Binder design review for a DUF4298 domain-containing protein

The target was a DUF4298 domain-containing protein from Pasteurellaceae, possibly a single domain of it.

Target sequence: MQQKIQQAQDNYGRLLELQKKLAESLKDWQEAAKLAKELETFYQQPEWIELHDNSEKYTFDTKGNYSVLSEDAIWNALWEQKELAGEVADIAINILRNK

Starting minibinder, the first template: GYEQENEVLDTLKPVVATYRQVNRANFLTEKEIHRLLRHQRKDPKGQKAIKKLKAIVATYQARLAVLRAIMQALINRYLELRAERLAEEAARNN

Folding the sequences together gives this model.
């Protein structure tokens, strides 16, 4: 019984830590959604193909990331954003379902 | 207890799964259109393929719009049921 009480106490503390991090991340989700929409608009514009084909004419700081003028960088990020959102939705539905 | 809320969530889960599958198919089709525009936009066979794939994308987009509406309706129904349950619990405890 003593060991079960201690385990419950430790689990509770870990849950509180995780809940704080999850709550803080909600703003990041909203910002990521906004950034994804802006990048989709940029990538889908007709001019993007010309930018890609002539990418050597442009100099900009990629800050260690793949170039947004590369063939797949934006598409991969948009795909990942949707995949993460779907995974979160599935997890959330399972949590909300009670019994 | 939770029977009505759970029924809505049990309905929502496969709808979300279907949305994810159609969205993946749409993303892959749009990627192929983008590839053809870069490599084959002046080729008559490339132009024909782009036109066909754009029609397919239009179909996927229509399905996604319907699935989003269904998901929203189910989410709203869940929130209504939850609010009703919490109000009933509050009334019993007061």
């Amino acid at each position: 019984m003593q060991q079960k009480i201690q385990q419950a106490q430790d689990n509770y503390g870990r849950l509180l830590e995780l809940q704080k991090k999850l709550a803080e991340s909600l703003k990041d989700w909203q910002e990521a959604a906004k950034l994804a929409k802006e990048l989709e608009t940029f990538y889908q514009q007709p001019e993007w193909i010309e930018l890609h084909d002539n990418s050597e004419k442009y100099t900009f700081d990629t800050k260690g990331n793949y170039s947004v003028l590369s063939e797949d960088a934006i598409w991969n990020a948009l795909w990942e954003q949707k995949e993460l959102a779907g995974e979160v939705a599935d997890i959330a539905i399972n949590i909300l379902r009670n019994k | 207890g939770y029977e009505q809320e759970n029924e809505v969530l049990d309905t929502l889960k496969p709808v979300v799964a279907t949305y994810r599958q159609v969205n993946r198919a749409n993303f892959l089709t749009e990627k192929e259109i983008h590839r053809l525009l870069r490599h084959q936009r002046k080729d008559p066979k490339g132009q024909k393929a782009i036109k066909k794939l754009k029609a397919i994308v239009a179909t996927y987009q229509a399905r996604l719009a319907v699935l989003r509406a269904i998901m929203q309706a189910l989410i709203n129904r869940y929130l209504e049921l939850r609010a009703e349950r919490l109000a009933e619990e509050a009334a019993r405890n007061n």

All structures and binding outcomes described here were computed, and no affinity measurement supports them.

The first design made the change Tyr78Pro in the binder's second helix, and predicted binding was reduced. The tyrosine had rested against target Leu96, whereas proline made no lasting contact with the target. Proline also lacks the backbone hydrogen that a helix uses for hydrogen bonding, so the cost could have come from the lost contact, a disturbed helix or both.

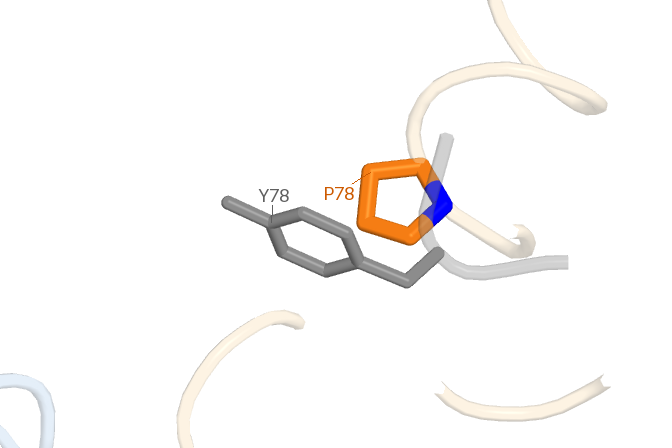
Tyr78Pro, with the old binder laid onto the new pose, the old side chain gray and the new one orange; target residues, blue in close-ups, are too distant to be drawn. Dashes in these pictures mark polar contacts in a single prediction; the description keeps to bonds found in a majority of the models.

His34Lys, in the binder's first helix, left predicted binding essentially unchanged and was not kept. Both side chains lay against target Tyr43 and Trp48. Histidine had formed a hydrogen bond with Tyr43, and lysine formed one with that residue's backbone, so one polar link appeared to stand in for another.

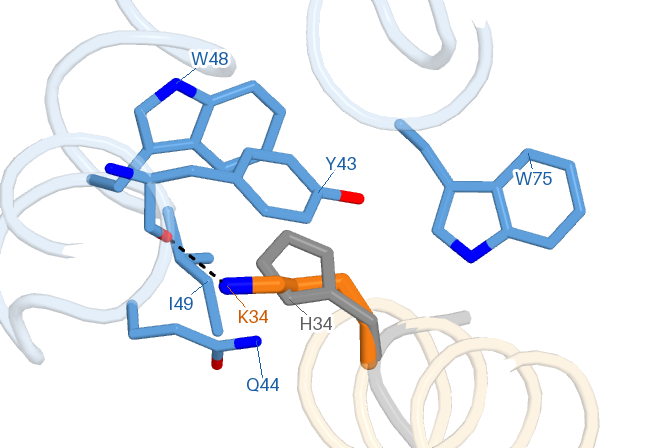
His34Lys with target Tyr43, Gln44, Trp48, Ile49 and Trp75.

Lys13Met, earlier in the same helix, was also predicted to be neutral. Lysine had made a salt bridge to target Asp90 and a hydrogen bond to Asn94. Methionine gave up both and settled against target Ile93, a hydrophobic contact that may have offset the loss.

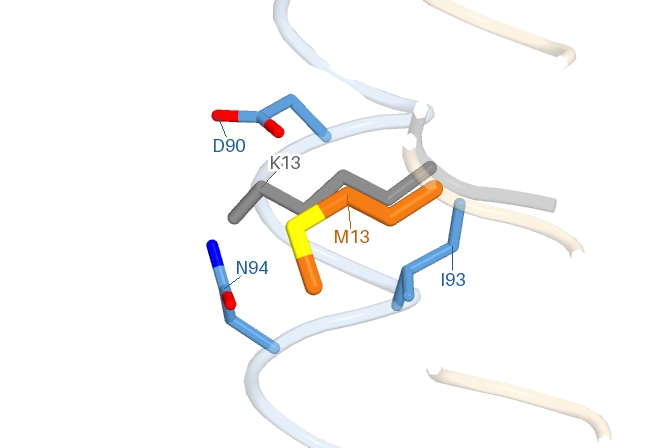
Lys13Met with target Asp90, Ile93 and Asn94.

Arg38Ile, near the end of the first helix, was predicted to improve binding, and this design became the template. Arginine had leaned on target His52 and Glu71, forming a salt bridge with the latter. Isoleucine kept both neighbours without the charge pair and also reached target Trp48, which suggested that a compact, branched hydrophobic group suited this partly aromatic patch. Nearby, binder His39 gained a hydrogen bond to target Glu71 and binder Arg41 met target Ile49, while binder Lys31 lost its salt bridge to target Asp72.

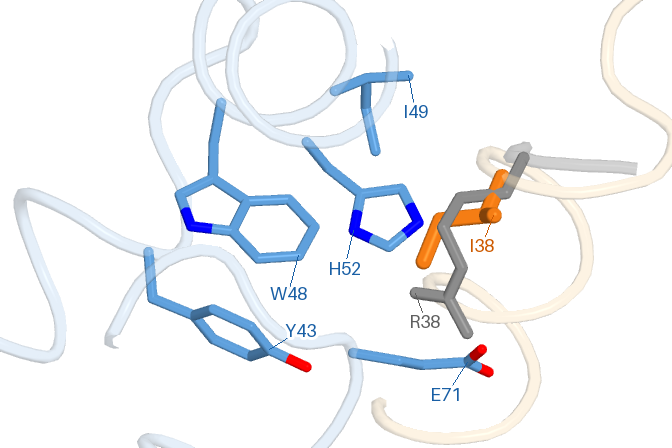
Arg38Ile with target Tyr43, Trp48, Ile49, His52 and Glu71.

On the new template, Asn6Glu near the binder's amino terminus was expected to hurt binding. Asparagine had sat against target Arg97, but glutamate only grazed it, and binder Asp10 lost its packing against the same arginine. An acid beside an arginine can look attractive, yet no salt bridge from Glu6 appeared. Repulsion from Asp10, one helical turn away, may have contributed.

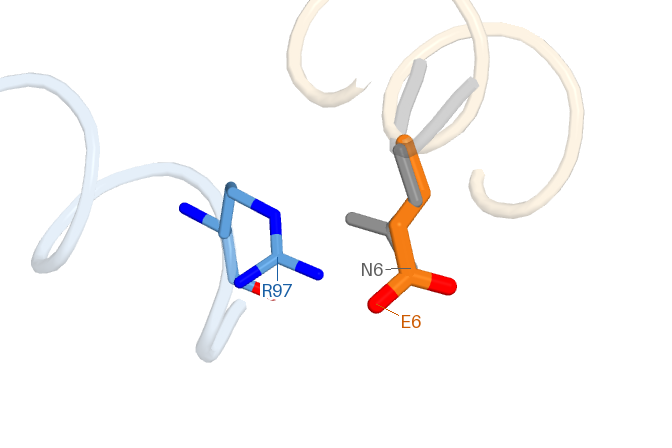
Asn6Glu with target Arg97.

Arg35Lys in the first helix made no appreciable difference to predicted binding. Either side chain only brushed target Glu71, so the change preserved the positive charge at a position with little apparent role in the interface.

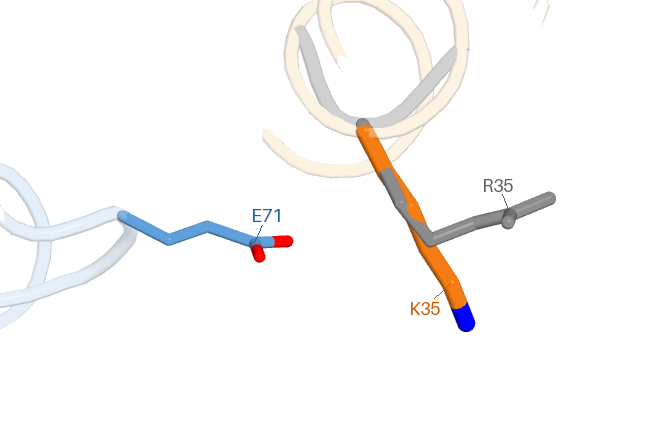
Arg35Lys with target Glu71.

With Asn6Trp, predicted binding again stayed level with the template. Tryptophan lay against target Arg97 as asparagine had, and its large ring added no firm new partner. Set beside the glutamate result, this suggested that position 6 tolerated bulk more readily than negative charge.

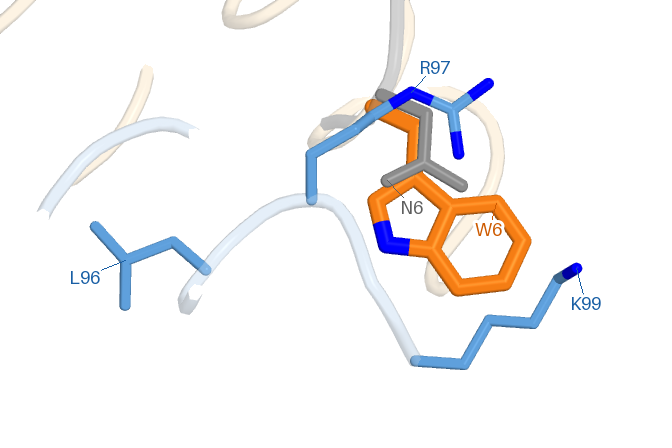
Asn6Trp with target Leu96, Arg97 and Lys99.

Phe27Tyr, partway along the first helix, was predicted to impair binding. Phenylalanine had nestled among target Trp75, Leu78, Trp79 and Lys82, with a backbone hydrogen bond to Trp75. Tyrosine retained only the packing against the two tryptophans. Binder Leu28 lost contact with both of those rings, and binder Arg24 lost its salt bridge to target Glu83. New contacts from binder Glu30 to target Trp75 and from binder His34 to the backbone of target Glu71 did not compensate. The added hydroxyl probably fitted poorly in this largely nonpolar site and shifted the surrounding interface.

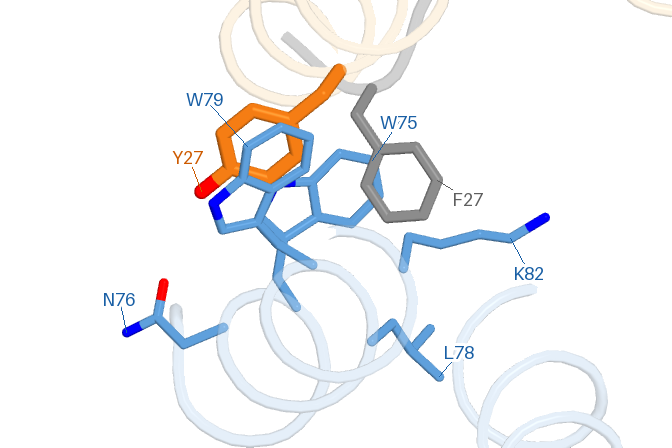
Phe27Tyr with target Trp75, Asn76, Leu78, Trp79 and Lys82.

Lys42Gly, in the loop after the binder's first helix, was expected neither to help nor to hurt. Neither residue engaged the target consistently, and the loop seemed to tolerate the extra flexibility of glycine.

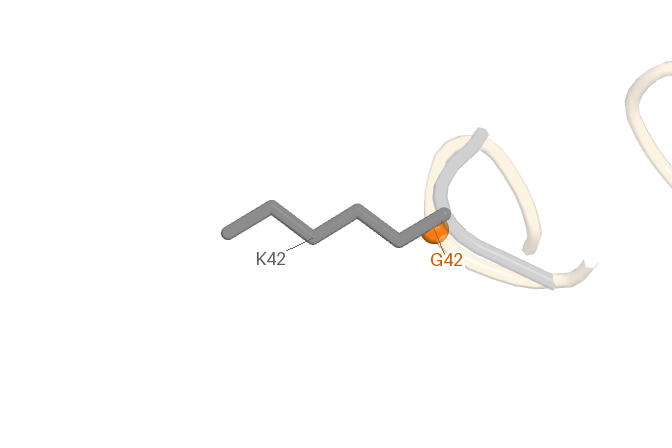
Lys42Gly, with no target residue near enough to be drawn.

The next design carried Arg24Lys in the first helix, and its predicted binding was reduced. Lysine stayed against target Trp79 but did not reproduce the arginine's salt bridge to target Glu83. Binder Phe27 also lost its hydrogen bond to target Trp75 and its contact with Lys82, and binder Leu28 came away from Trp75. Contacts did form elsewhere, from binder Val16 to target Ile93 and from binder Glu30 and His34 to Trp75. Positive charge alone thus seemed insufficient at position 24, where the longer reach and flat guanidinium group of arginine may have let it serve both the ring and the acid.

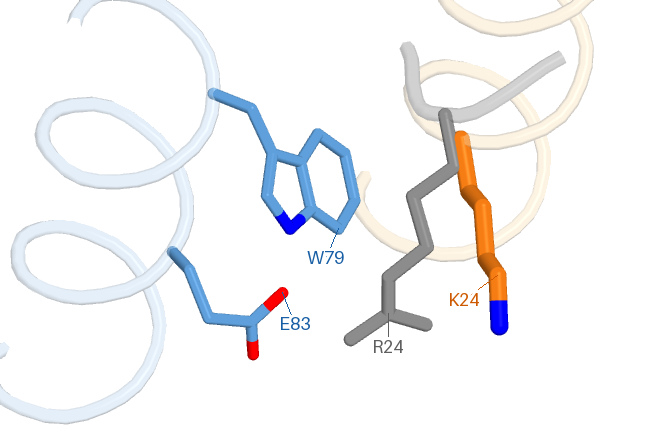
Arg24Lys with target Trp79 and Glu83.

Leu9Met, early in the first helix, left predicted binding about where it was. Methionine preserved the leucine's contacts with target Leu96 and Arg97 and extended to Ile93, which binder Val16 now touched as well. The extra contacts brought no evident benefit, and the template kept leucine.

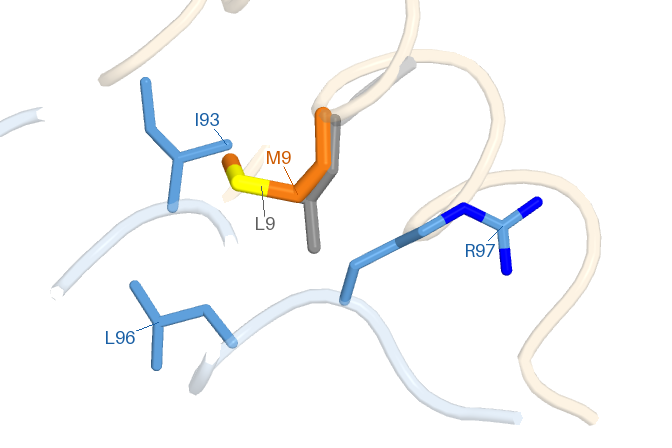
Leu9Met with target Ile93, Leu96 and Arg97.

His34Lys was then tried on the template containing Ile38, where it improved predicted binding and was carried forward. Lysine kept the histidine's packing against target Tyr43 and Trp48 and its hydrogen bond to the Tyr43 backbone, though not its other hydrogen bond to that residue. Farther away, binder Arg20 gained a hydrogen bond to the backbone of target Gly86. The local contacts did not explain the gain. Since the same change had been neutral alongside Arg38, one turn away, lysine may have been useful only once that neighbouring positive charge was gone.

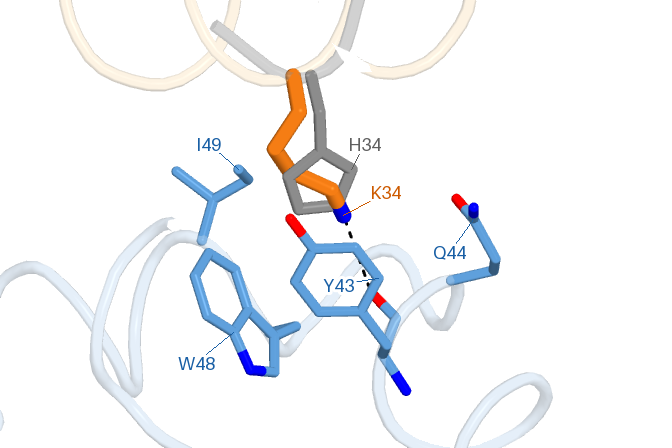
His34Lys with target Tyr43, Gln44, Trp48 and Ile49.

Arg82Lys, in the binder's second helix, had no clear effect on predicted binding relative to the template with Lys34 and Ile38. Neither side chain held a contact with the target, so the exchange had little to disturb.

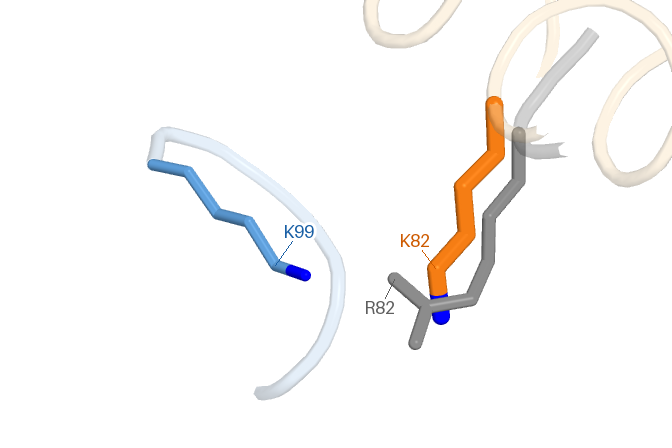
Binder change Arg82Lys with target Lys99.

Leu9Gly in the first helix was expected to hurt binding. Leucine had fitted against target Leu96 and Arg97, whereas glycine made only glancing contact with Ile93 and Arg97. Binder Asp10 lost its packing against Arg97, and binder Lys13 came close to that like charge. A new salt bridge from Asp10 to target Lys99 and a contact from binder Val16 to Ile93 were not enough in return. Given that methionine had been tolerated, position 9 probably needed hydrophobic bulk, although glycine may also have loosened the helix.

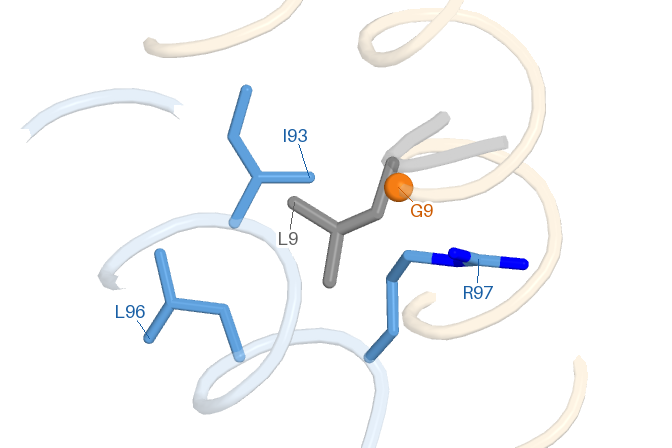
Leu9Gly with target Ile93, Leu96 and Arg97.

Predicted binding was unchanged by Glu5Gln, near the start of the first helix. Neither residue had a stable partner on the target. The hydrogen bond from binder Arg20 to the backbone of target Gly86 disappeared without evident cost, which argued against it as the source of the earlier gain with Lys34.

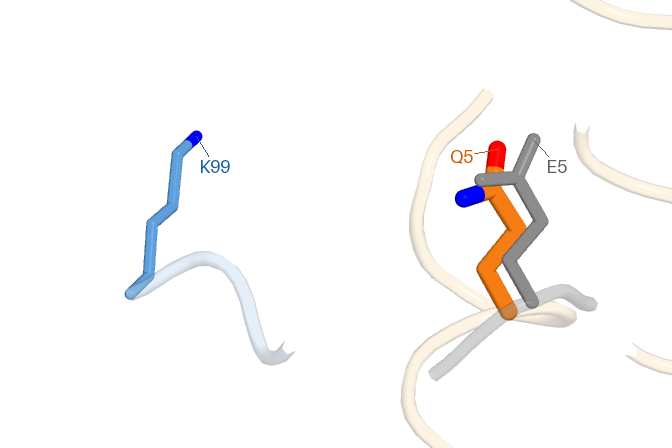
Glu5Gln with target Lys99.

Leu37Gln, late in the first helix, was likewise predicted to be neutral. Glutamine lay against target Ile49 just as leucine had, perhaps because its methylene groups supplied enough nonpolar surface for this contact.

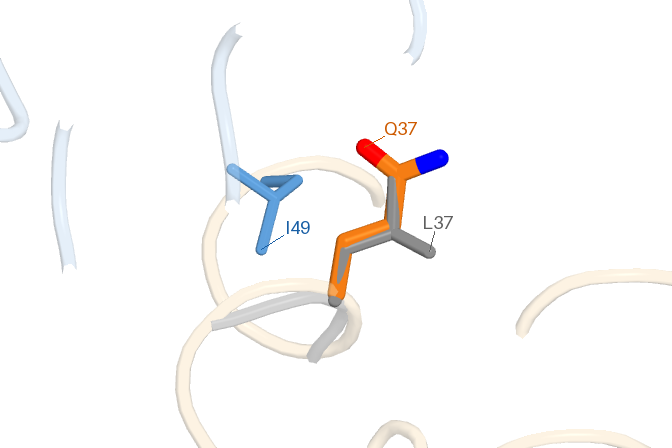
Leu37Gln with target Ile49.

Tyr2Gln, at the binder's amino-terminal tip, gave about the same predicted binding, and the template stayed as it was. Tyrosine had touched target Lys99, while glutamine touched Asn98. Binder Asn6 gained a hydrogen bond to target Asn98, and binder Arg20 lost its bond to target Gly86. The chain ends seemed able to trade partners at little cost.

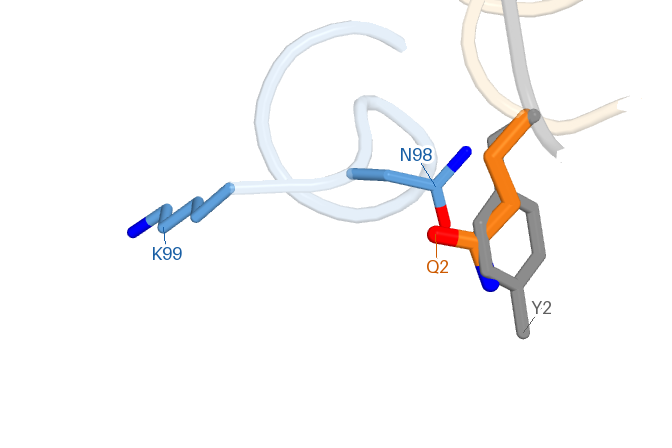
Tyr2Gln with target Asn98 and Lys99.

Phe27Met in the first helix was predicted to improve binding and was adopted. Methionine kept the backbone hydrogen bond to target Trp75 and the packing against Trp75, Leu78 and Trp79, while giving up the phenylalanine's contact with target Lys82. No added contact accounted for the improvement. A flexible, nonpolar side chain may simply have fitted beside the tryptophans better than either rigid ring, and methionine's sulfur often interacts favorably with aromatic groups.

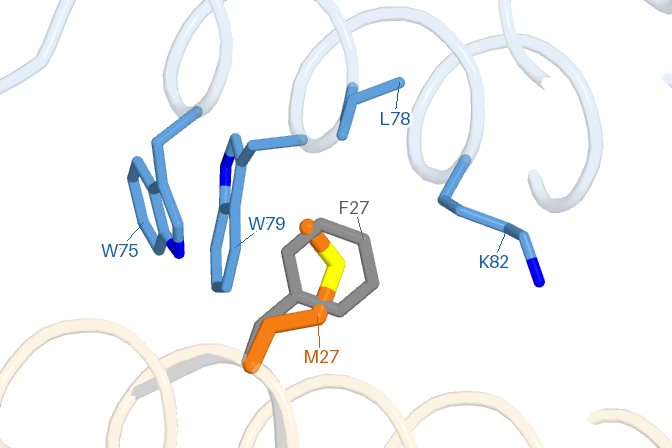
Phe27Met with target Trp75, Leu78, Trp79 and Lys82.

The best design of the series combined Phe27Met, His34Lys and Arg38Ile, and its predicted binding was greatly improved over the start. Its interface was modelled with confidence.

Final sequence: GYEQENEVLDTLKPVVATYRQVNRANMLTEKEIKRLLIHQRKDPKGQKAIKKLKAIVATYQARLAVLRAIMQALINRYLELRAERLAEEAARNN

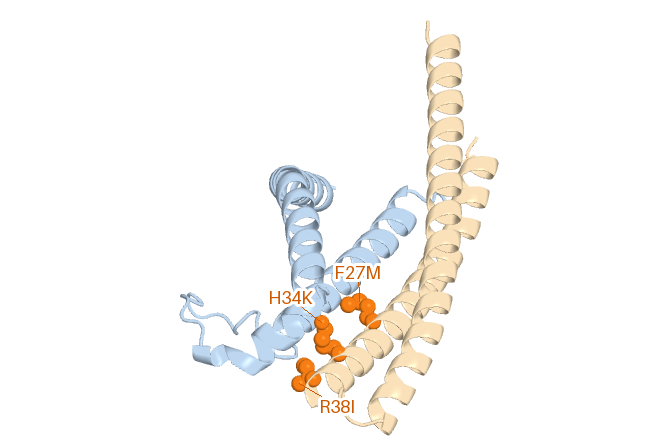
The whole final complex, with the target pale blue, the binder pale orange and the side chains that differ from the start shown as orange spheres.

Overall, the predictions favored a long binder helix that met the target in three regions. At the centre, target Trp75, Leu78 and Trp79 were best served by a flexible nonpolar side chain at binder position 27, with methionine ahead of phenylalanine and tyrosine behind it. Binder Leu28 and Lys31 added packing against the tryptophan patch in the final model, and binder Arg20 and Arg24 formed salt bridges with target Glu83. At position 24, arginine was preferred to lysine.

Around target Tyr43, Trp48 and His52, the predictions favored isoleucine at binder position 38 together with lysine at 34, the lysine helping only once the isoleucine was present. At the other end, target Leu96 and Arg97 called for a substantial hydrophobic side chain at binder position 9, either leucine or methionine, with binder Tyr78 supporting from the second helix.

Binder positions 2, 5, 13, 35, 37, 42 and 82 each accepted the one alternative tried without a predicted gain or loss, and position 6 accepted tryptophan. The choices to avoid, as far as the predictions went, were glutamate at 6, glycine at 9, lysine at 24, tyrosine at 27 and proline at 78.